Student: The target is a nitroreductase domain-containing protein: METQKMILSRKAIREYNGQITDFQLHQILEAANASPVAMGQYDNYRLTVIQDPATLAKMSGIYEAPTVIVVSANDAGAPAEVSAGAIVHNMELAAEDQGLGANYNMGGLSSIPAGVIPAGFTPVFGLTVGQTTETFTPREVSLDRIKTNFVK

The starting binder is a nanobody: EVQLVESGGGVVQPGGSLRLSCAASGFTFSKYWMYWYRQAAGIERELIASIRPSGKTRYVDSVKGRFTISRDNSENTMYLQMNSLRAEDTGLYYCAREFDDDDGIDFFLFYWGQGTLVTVSS

A model of the two together, with the target as the first chain:
């Protein structure tokens, strides 16, 4: 799919009807690893893939997603937030490109059970992912949503 | 400005029924997922039901079969029909809207109403 069309077609999915395959997960994790991060310091981040139903049942704010992927950082702050935004966005687009549903998730981070996130790392941003029956079509988007001034 | 105003709460006997309403203004109601939450004393708010723009609904297990969420997009109003009420349904019931729709980032943050009190007591 053309990049512009994918960007215009993405939407948050809050209803899931199945677990993703290992291949689909691999493609999503590959997209995460291709993402830019602050100062190129990839070792400052961890990805945690949560698919265990008992662990997911203890979490709130995840729309009963069968997979949650959490980006965590060892030095939380603005650089980590910018990096996590890029990582999660690339994962969401990679999921959509495969016909999966995904949703950027902040609400589930506070309910991650102890011991799930690697020691020394703090959750920054997350993604819920699963099968969906929803379709993705390009939207028309007004340029007035974010106002622009020009310096010519 | 986003406004959500709940009504219809009251005192009811176990096994009774109540219908809650949420009047919405300040946004395009028909575009948004809408939610009912409840809060018992000393406990965090819990989601009980949701309804999408299309009318598709979801319920937590504790209310399935007893509660029905619905919406009337022409009147900008969401409803919660509560039947077979139990003492554990006592609490403050909140209408909620997510910050964004299909093209936003879901921080799972909400605009909230002020709540309407439901008391189930014999």
């Amino acid at each position: 799919m053309e990049t512009q069309k994918m960007i215009l077609s993405r939407k948050a999915i809050r209803e899931y009807n199945g677990q993703i395959t290992d291949f689909q997960l691999h493609q999503i994790l590959e997209a995460a690893n291709a993402s830019p991060v602050a100062m190129g310091q990839y070792d400052n981040y961890r990805l945690t893939v949560i698919q265990d139903p008992a662990t997911l049942a203890k979490m709130s704010g995840i729309y009963e997603a069968p997979t949650v992927i959490v980006v965590s950082a060892n030095d939380a702050g603005a650089p980590a937030e910018v990096s996590a935004g890029a990582i999660v966005h690339n994962m969401e687009l990679a999921a959509e490109d495969q016909g999966l549903g995904a949703n950027y998730n902040m609400g589930g981070l506070s309910s991650i059970p102890a011991g799930v996130i690697p020691a020394g790392f703090t959750p920054v941003f997350g993604l819920t992912v699963g099968q969906t029956t929803e379709t993705f079509t390009p939207r028309e988007v007004s340029l007035d949503r974010i106002k622009t001034n020009f310096v010519k | 400005e986003v406004q959500l105003v709940e009504s219809g709460g009251g005192v009811v006997q176990p096994g009774g029924s109540l219908r809650l309403s949420c009047a919405a203004s300040g946004f395009t109601f028909s575009k948004y997922w809408m939610y009912w939450y409840r809060q018992a004393a000393g406990i965090e708010r819990e989601l009980i039901a949701s309804i999408r723009p299309s009318g598709k609904t979801r319920y937590v297990d504790s209310v399935k079969g007893r509660f029905t969420i619905s919406r009337d997009n022409s009147e900008n109003t969401m409803y919660l029909q509560m039947n077979s009420l139990r003492a554990e349904d006592t609490g403050l019931y909140y209408c909620a809207r997510e910050f964004d729709d299909d093209d936003g980032i879901d921080f799972f943050l909400f605009y909230w109403g002020q709540g309407t009190l439901v008391t189930v007591s014999s």

Where do they meet?

Tutor: The modelled site spans the target's Arg10 to Glu15 loop, Gly61, Tyr63, Glu64, the stretch from Asn103 to Gly107, Phe125, Arg139 and Arg145. All structures and binding outcomes here are computed, not measured. Numbering is sequential along each chain, with no antibody scheme.

Student: Does Asp106Tyr + Phe107Met improve predicted binding?

Tutor: Yes, so this becomes the best design so far. The starting binder has no reliable placement, but now its CDR3 Met107 rests against target Met106, a reasonable hydrophobic pairing. Binder Tyr106 makes no lasting contact, and neither edit can be credited alone.

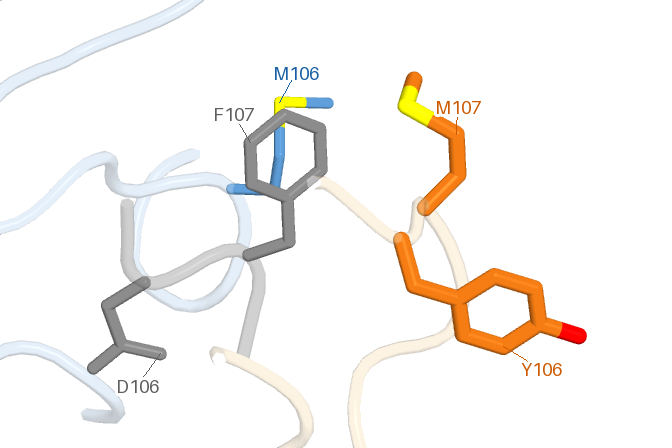
Asp106Tyr + Phe107Met near target Met106, with the old binder overlaid on the new pose, old side chains gray, new ones orange and target residues blue. These views use one predicted model apiece and draw its polar contacts as dashes; a bond that most other predictions lack is treated as absent in the text.

Student: Would Arg58Lys + Phe108Gly be preferred over that design?

Tutor: Yes, it is predicted to bind better, and both edits stay. In CDR2, Lys58 keeps arginine's salt bridge to target Glu64, though not its packing. In CDR3, a phenylalanine without a steady partner becomes a glycine grazing target Gly107. The loop may settle differently: binder Tyr106 now lies against target Asn105 and Gly107, while binder Asp100 loses its bonds to target Arg14 and Tyr63.

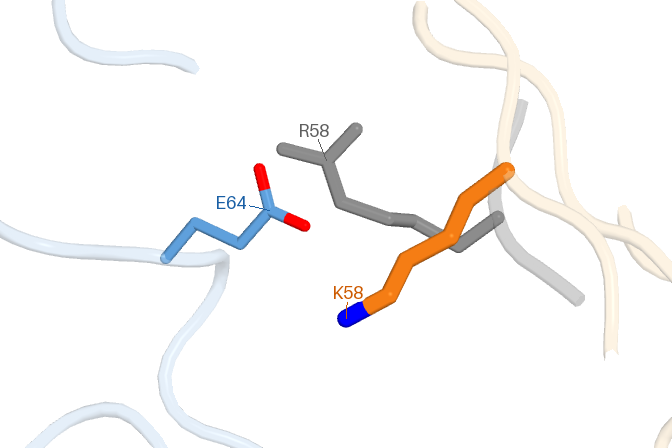
Arg58Lys beside target Glu64.

Student: Is Lys56Leu + Glu98Tyr expected to enhance or reduce affinity?

Tutor: It is expected to reduce it, so both are dropped. CDR2 position 56 loses only a faint touch on target Glu15. CDR3 Tyr98 leans on target Gly61 and Tyr63 but lacks glutamate's hydrogen bond to the latter, which the added bulk may not repay.

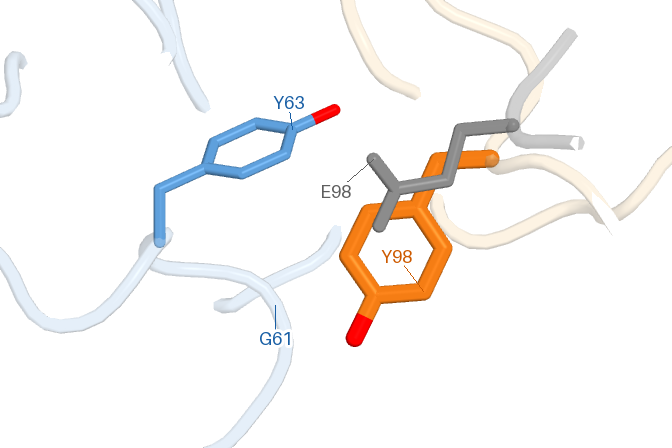
Glu98Tyr with target Gly61 and Tyr63.

Student: What would you expect from Tyr32Trp + Trp33Asp?

Tutor: Expect much weaker binding, so neither stays. Both original CDR1 rings lie against target Arg14, and binder Trp33 also hydrogen-bonds to that residue's backbone and contacts target Tyr63 and Glu64. The replacements keep only a glancing contact, from Asp33 to target Arg14.

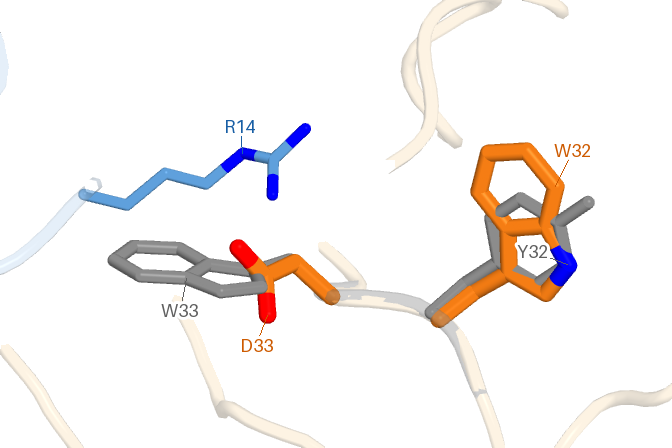
Tyr32Trp + Trp33Asp near target Arg14, with the old binder overlaid on the new pose.

Student: Does Trp33Asp + Asp101Gln improve modelled binding?

Tutor: No, the prediction is far worse, and both are discarded. Binder Asp33 merely brushes target Tyr63, and CDR3 position 101 loses its backbone hydrogen bond to target Arg14. Two large setbacks share Trp33Asp, suggesting that the broad indole ring matters, though neither isolates it.

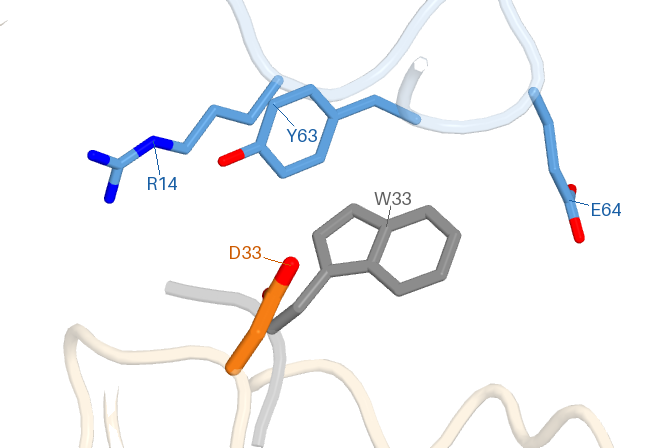
Trp33Asp with target Arg14, Tyr63 and Glu64.

Student: Would Tyr32Phe + Ile105Val be preferred over the best design so far?

Tutor: No, the existing design is predicted to bind better and stays. Binder Phe32 still meets target Arg14, and CDR3 Val105 still meets target Tyr104, Met106 and Phe125. Binder Trp33 stops packing against target Arg14, but the contacts don't reveal which edit is responsible.

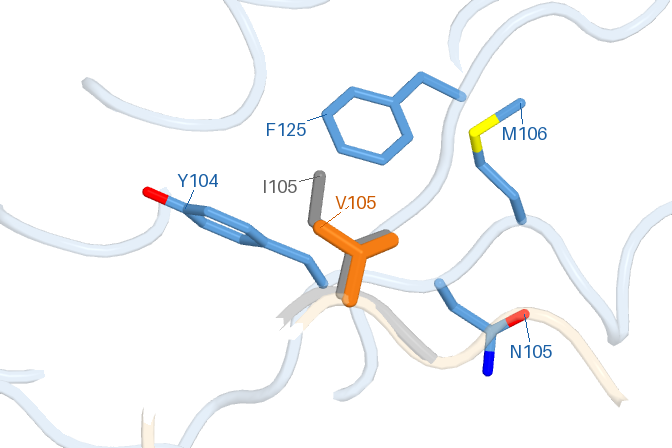
Ile105Val among target Tyr104, Asn105, Met106 and Phe125.

Student: Is Lys31Glu + Ile105Trp expected to raise or lower affinity?

Tutor: Neither: the prediction is about level, so they aren't adopted. CDR1 Glu31 turns a faint contact with target Arg14 into a salt bridge, while binder Trp105 keeps target Tyr104 and Phe125 but loses Met106. With several CDR3 hydrogen bonds also reshuffled, gains and losses may cancel.

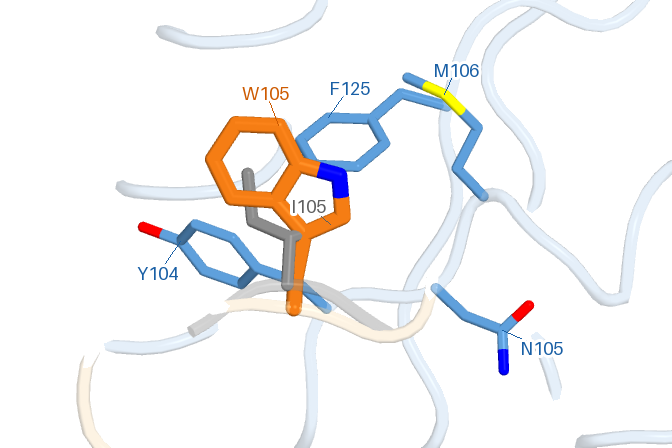
Ile105Trp among target Tyr104, Asn105, Met106 and Phe125.

Student: What would you expect with Glu98Asp + Phe99Val + Gly104Asp?

Tutor: Expect stronger binding, probably, and all three carry forward. Their own contacts hardly change: binder Asp98 still hydrogen-bonds to target Tyr63, position 99 has no steady partner, and position 104 grazes target Tyr104. The benefit may be indirect, since binder Asp100 now bonds to target Tyr63, and binder Lys31's backbone to target Arg14, although binder Tyr106 loses some packing.

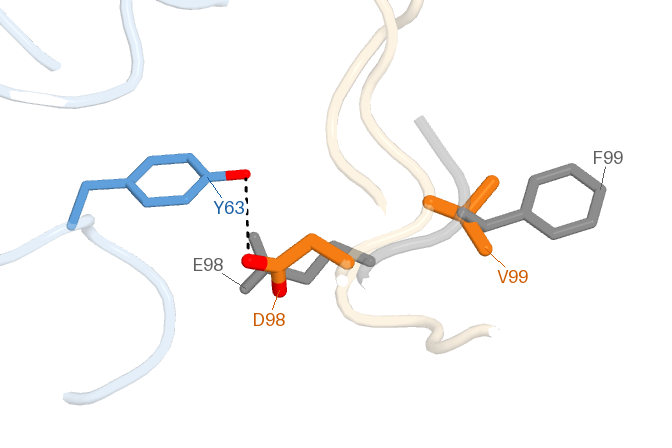
Glu98Asp + Phe99Val near target Tyr63.

Student: Does Lys31Glu + Asp102Met + Asp104Arg improve predicted binding?

Tutor: No, it makes the prediction far worse and is rejected. Beforehand, binder Lys31 bonds to target Arg14, and binder Asp102 contacts target Lys11, pairs backbones with Ala12 and salt-bridges Arg14. Afterwards the binder cannot be placed reliably. Removing CDR3 acids and adding arginine plausibly suits this basic patch poorly.

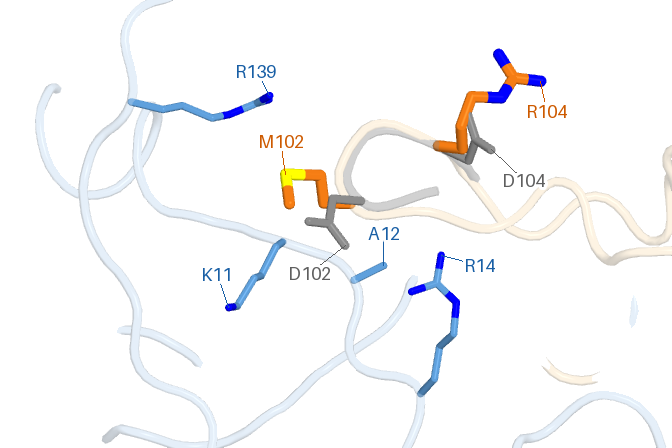
Asp102Met + Asp104Arg with target Lys11, Ala12, Arg14 and Arg139.

Student: Would Tyr106Asp + Met107Phe be preferred over the best design so far?

Tutor: No, the existing design is predicted to bind far better and is retained. Binder Tyr106 rests on target Gly61 and pairs backbones with target Tyr104, Met106 and Gly107. Aspartate gains a hydrogen bond to target Asn105 but loses the Gly61 and Tyr104 contacts. Binder position 107 meets target Met106 either way.

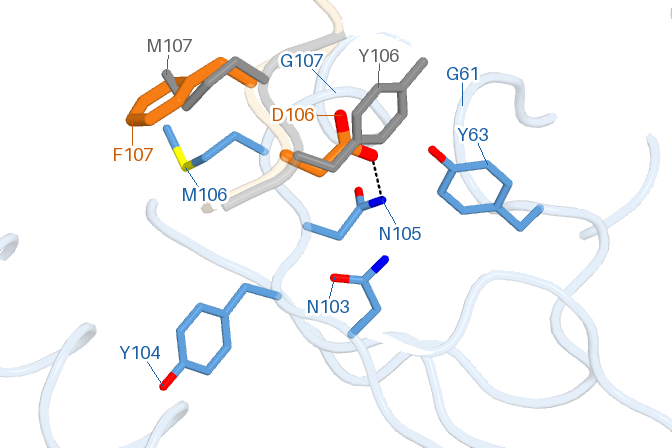
Tyr106Asp + Met107Phe with target Gly61, Tyr63 and Asn103 through Gly107.

Student: Is Leu109Glu + Phe110Lys expected to enhance or reduce affinity?

Tutor: It is expected to enhance it, and both are kept. These CDR3 positions go from hydrophobic to charged, but neither steadily touches the target before or after, so contacts don't explain the gain.

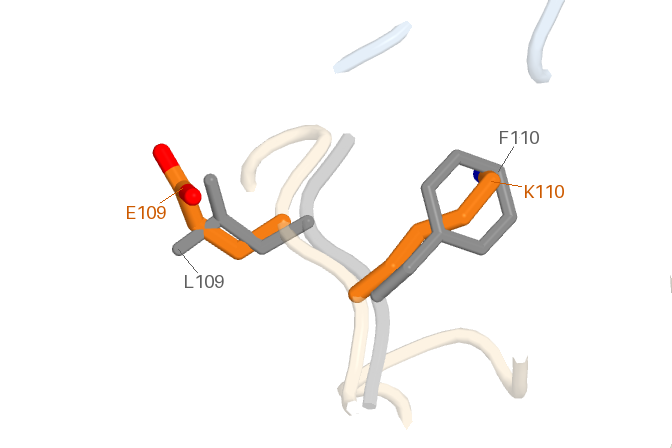
Leu109Glu + Phe110Lys, with no target residue close enough to draw.

Student: What would you expect from Tyr106Asp + Met107Phe on this updated binder?

Tutor: Expect much weaker binding again, so the pair is set aside. Binder Asp106 bonds to target Asn105 but gives up packing against target Gly61 and Gly107 and the backbone bond to Tyr104. Binder Phe107 still meets target Met106, which hints that position 106 matters more.

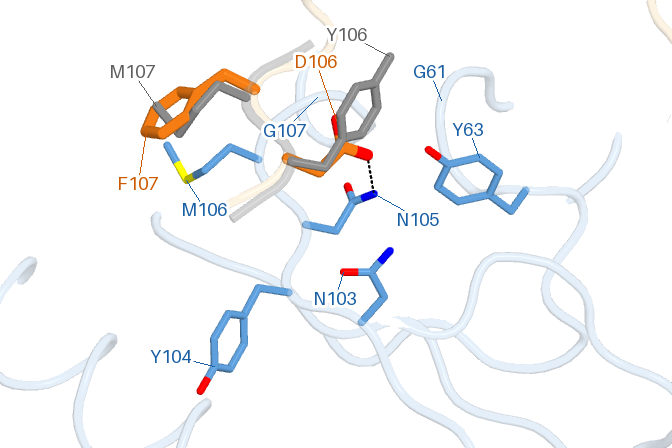
Tyr106Asp + Met107Phe beside target Gly61, Tyr63 and Asn103 through Gly107.

Student: Does Asp100Tyr + Tyr106Asp improve computed binding?

Tutor: No, it is predicted to be far worse, and neither stays. Binder Asp100 hydrogen-bonds to target Arg14, Tyr63 and Asn103, whereas tyrosine only presses against the first two. Binder Asp106 gains a bond to target Tyr63 but loses the same contacts as before. Both CDR1 rings also come off target Arg14, suggesting wider disruption.

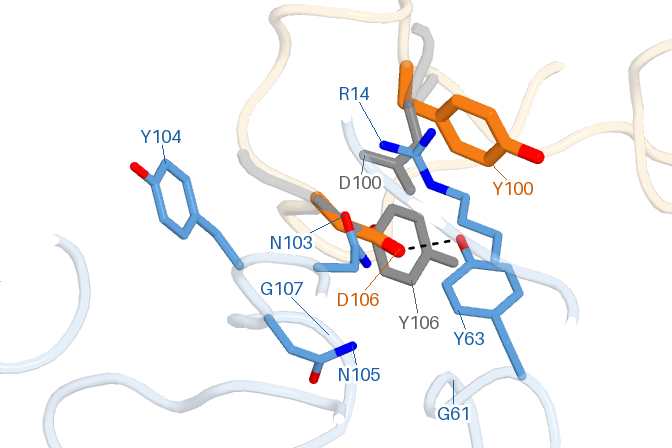
Asp100Tyr + Tyr106Asp with target residues including Arg14, Gly61, Tyr63 and Asn103.

Student: Would Tyr32Met + Asp102Glu + Asp103Tyr be preferred over the best design so far?

Tutor: No, the existing design stays, with far better predicted binding. Binder Met32 loses contact with target Arg14. Binder Glu102 keeps the backbone bond to target Ala12 but loses the Lys11 contact and Arg14 salt bridge, so length may matter as well as charge. Binder Tyr103 trades salt bridges with target Arg139 and Arg145 for packing against Lys11 and Arg139.

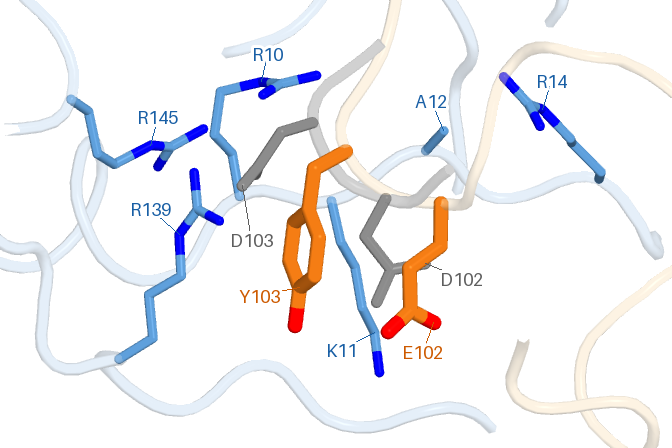
Asp102Glu + Asp103Tyr with target Arg10, Lys11, Ala12, Arg14, Arg139 and Arg145.

Student: Is Val99Lys + Asp100Tyr + Glu109Asp expected to raise or lower affinity?

Tutor: It is expected to lower it greatly, so none is kept. Binder positions 99 and 109 remain without steady partners. Binder Tyr100 keeps the backbone bond to target Arg14 and lies against target Ala12, Tyr63 and Asn103, but no longer hydrogen-bonds to the last two. Both Asp100Tyr designs suggest that this spot favors a small polar acceptor.

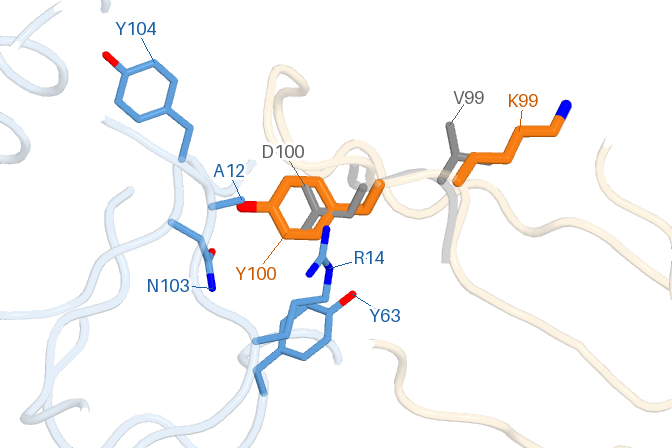
Val99Lys + Asp100Tyr with target Ala12, Arg14, Tyr63, Asn103 and Tyr104.

Student: What would you expect from Tyr35Arg + Ser54Asp?

Tutor: Expect much weaker binding, so both are dropped. Originally, CDR1 Tyr35 skims target Tyr63, and CDR2 Ser54 hydrogen-bonds to target Glu15 through backbone and side chain. The variant has no dependable placement. Aspartate might repel that glutamate, though the arginine could also be responsible.

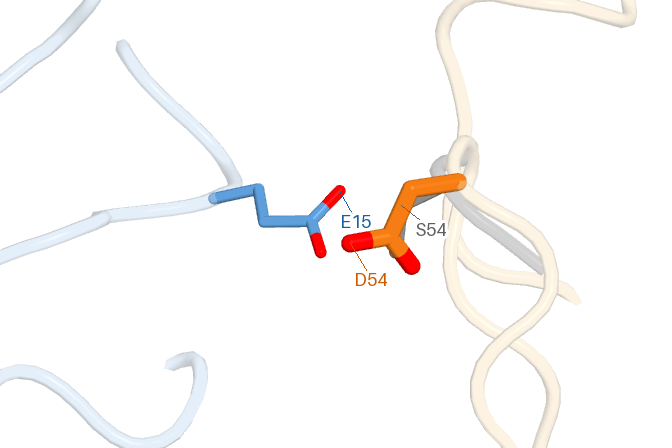
Ser54Asp near target Glu15, with the variant overlaid on the earlier design's pose.

Student: Which design is best overall?

Tutor: The one carrying Arg58Lys + Glu98Asp + Phe99Val + Gly104Asp + Asp106Tyr + Phe107Met + Phe108Gly + Leu109Glu + Phe110Lys. It has a confidently modelled interface and far better predicted binding than the start: EVQLVESGGGVVQPGGSLRLSCAASGFTFSKYWMYWYRQAAGIERELIASIRPSGKTKYVDSVKGRFTISRDNSENTMYLQMNSLRAEDTGLYYCARDVDDDDDIYMGEKYWGQGTLVTVSS

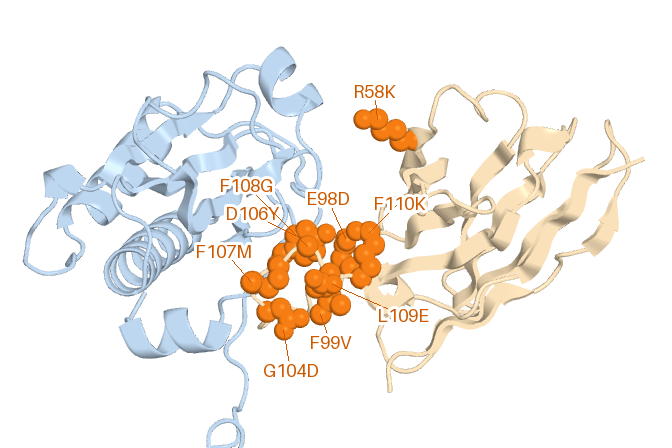
The final complex, with the target pale blue, the binder pale orange and side chains that differ from the start as orange spheres.

Student: So what does this target want from a binder?

Tutor: The predictions favor aromatic Tyr32 and Trp33 against target Arg14, with basic Arg52 and Lys58 and neutral, polar Ser54 facing the target's Glu15 and Glu64. In CDR3 they favor short acids: Asp98 and Asp100 bonding to target Tyr63, Asp102 to target Arg14, and Asp103 to target Arg139 and Arg145. Binder Ile105, Tyr106 and Met107 add hydrophobic packing and backbone pairing along target Tyr104 to Gly107.

Since the edits come in groups, single-position lessons remain inferences. Still, the predictions argue against aspartate at binder positions 33, 54 or 106, and against replacing the aspartates at 100, 102 and 103 with larger side chains.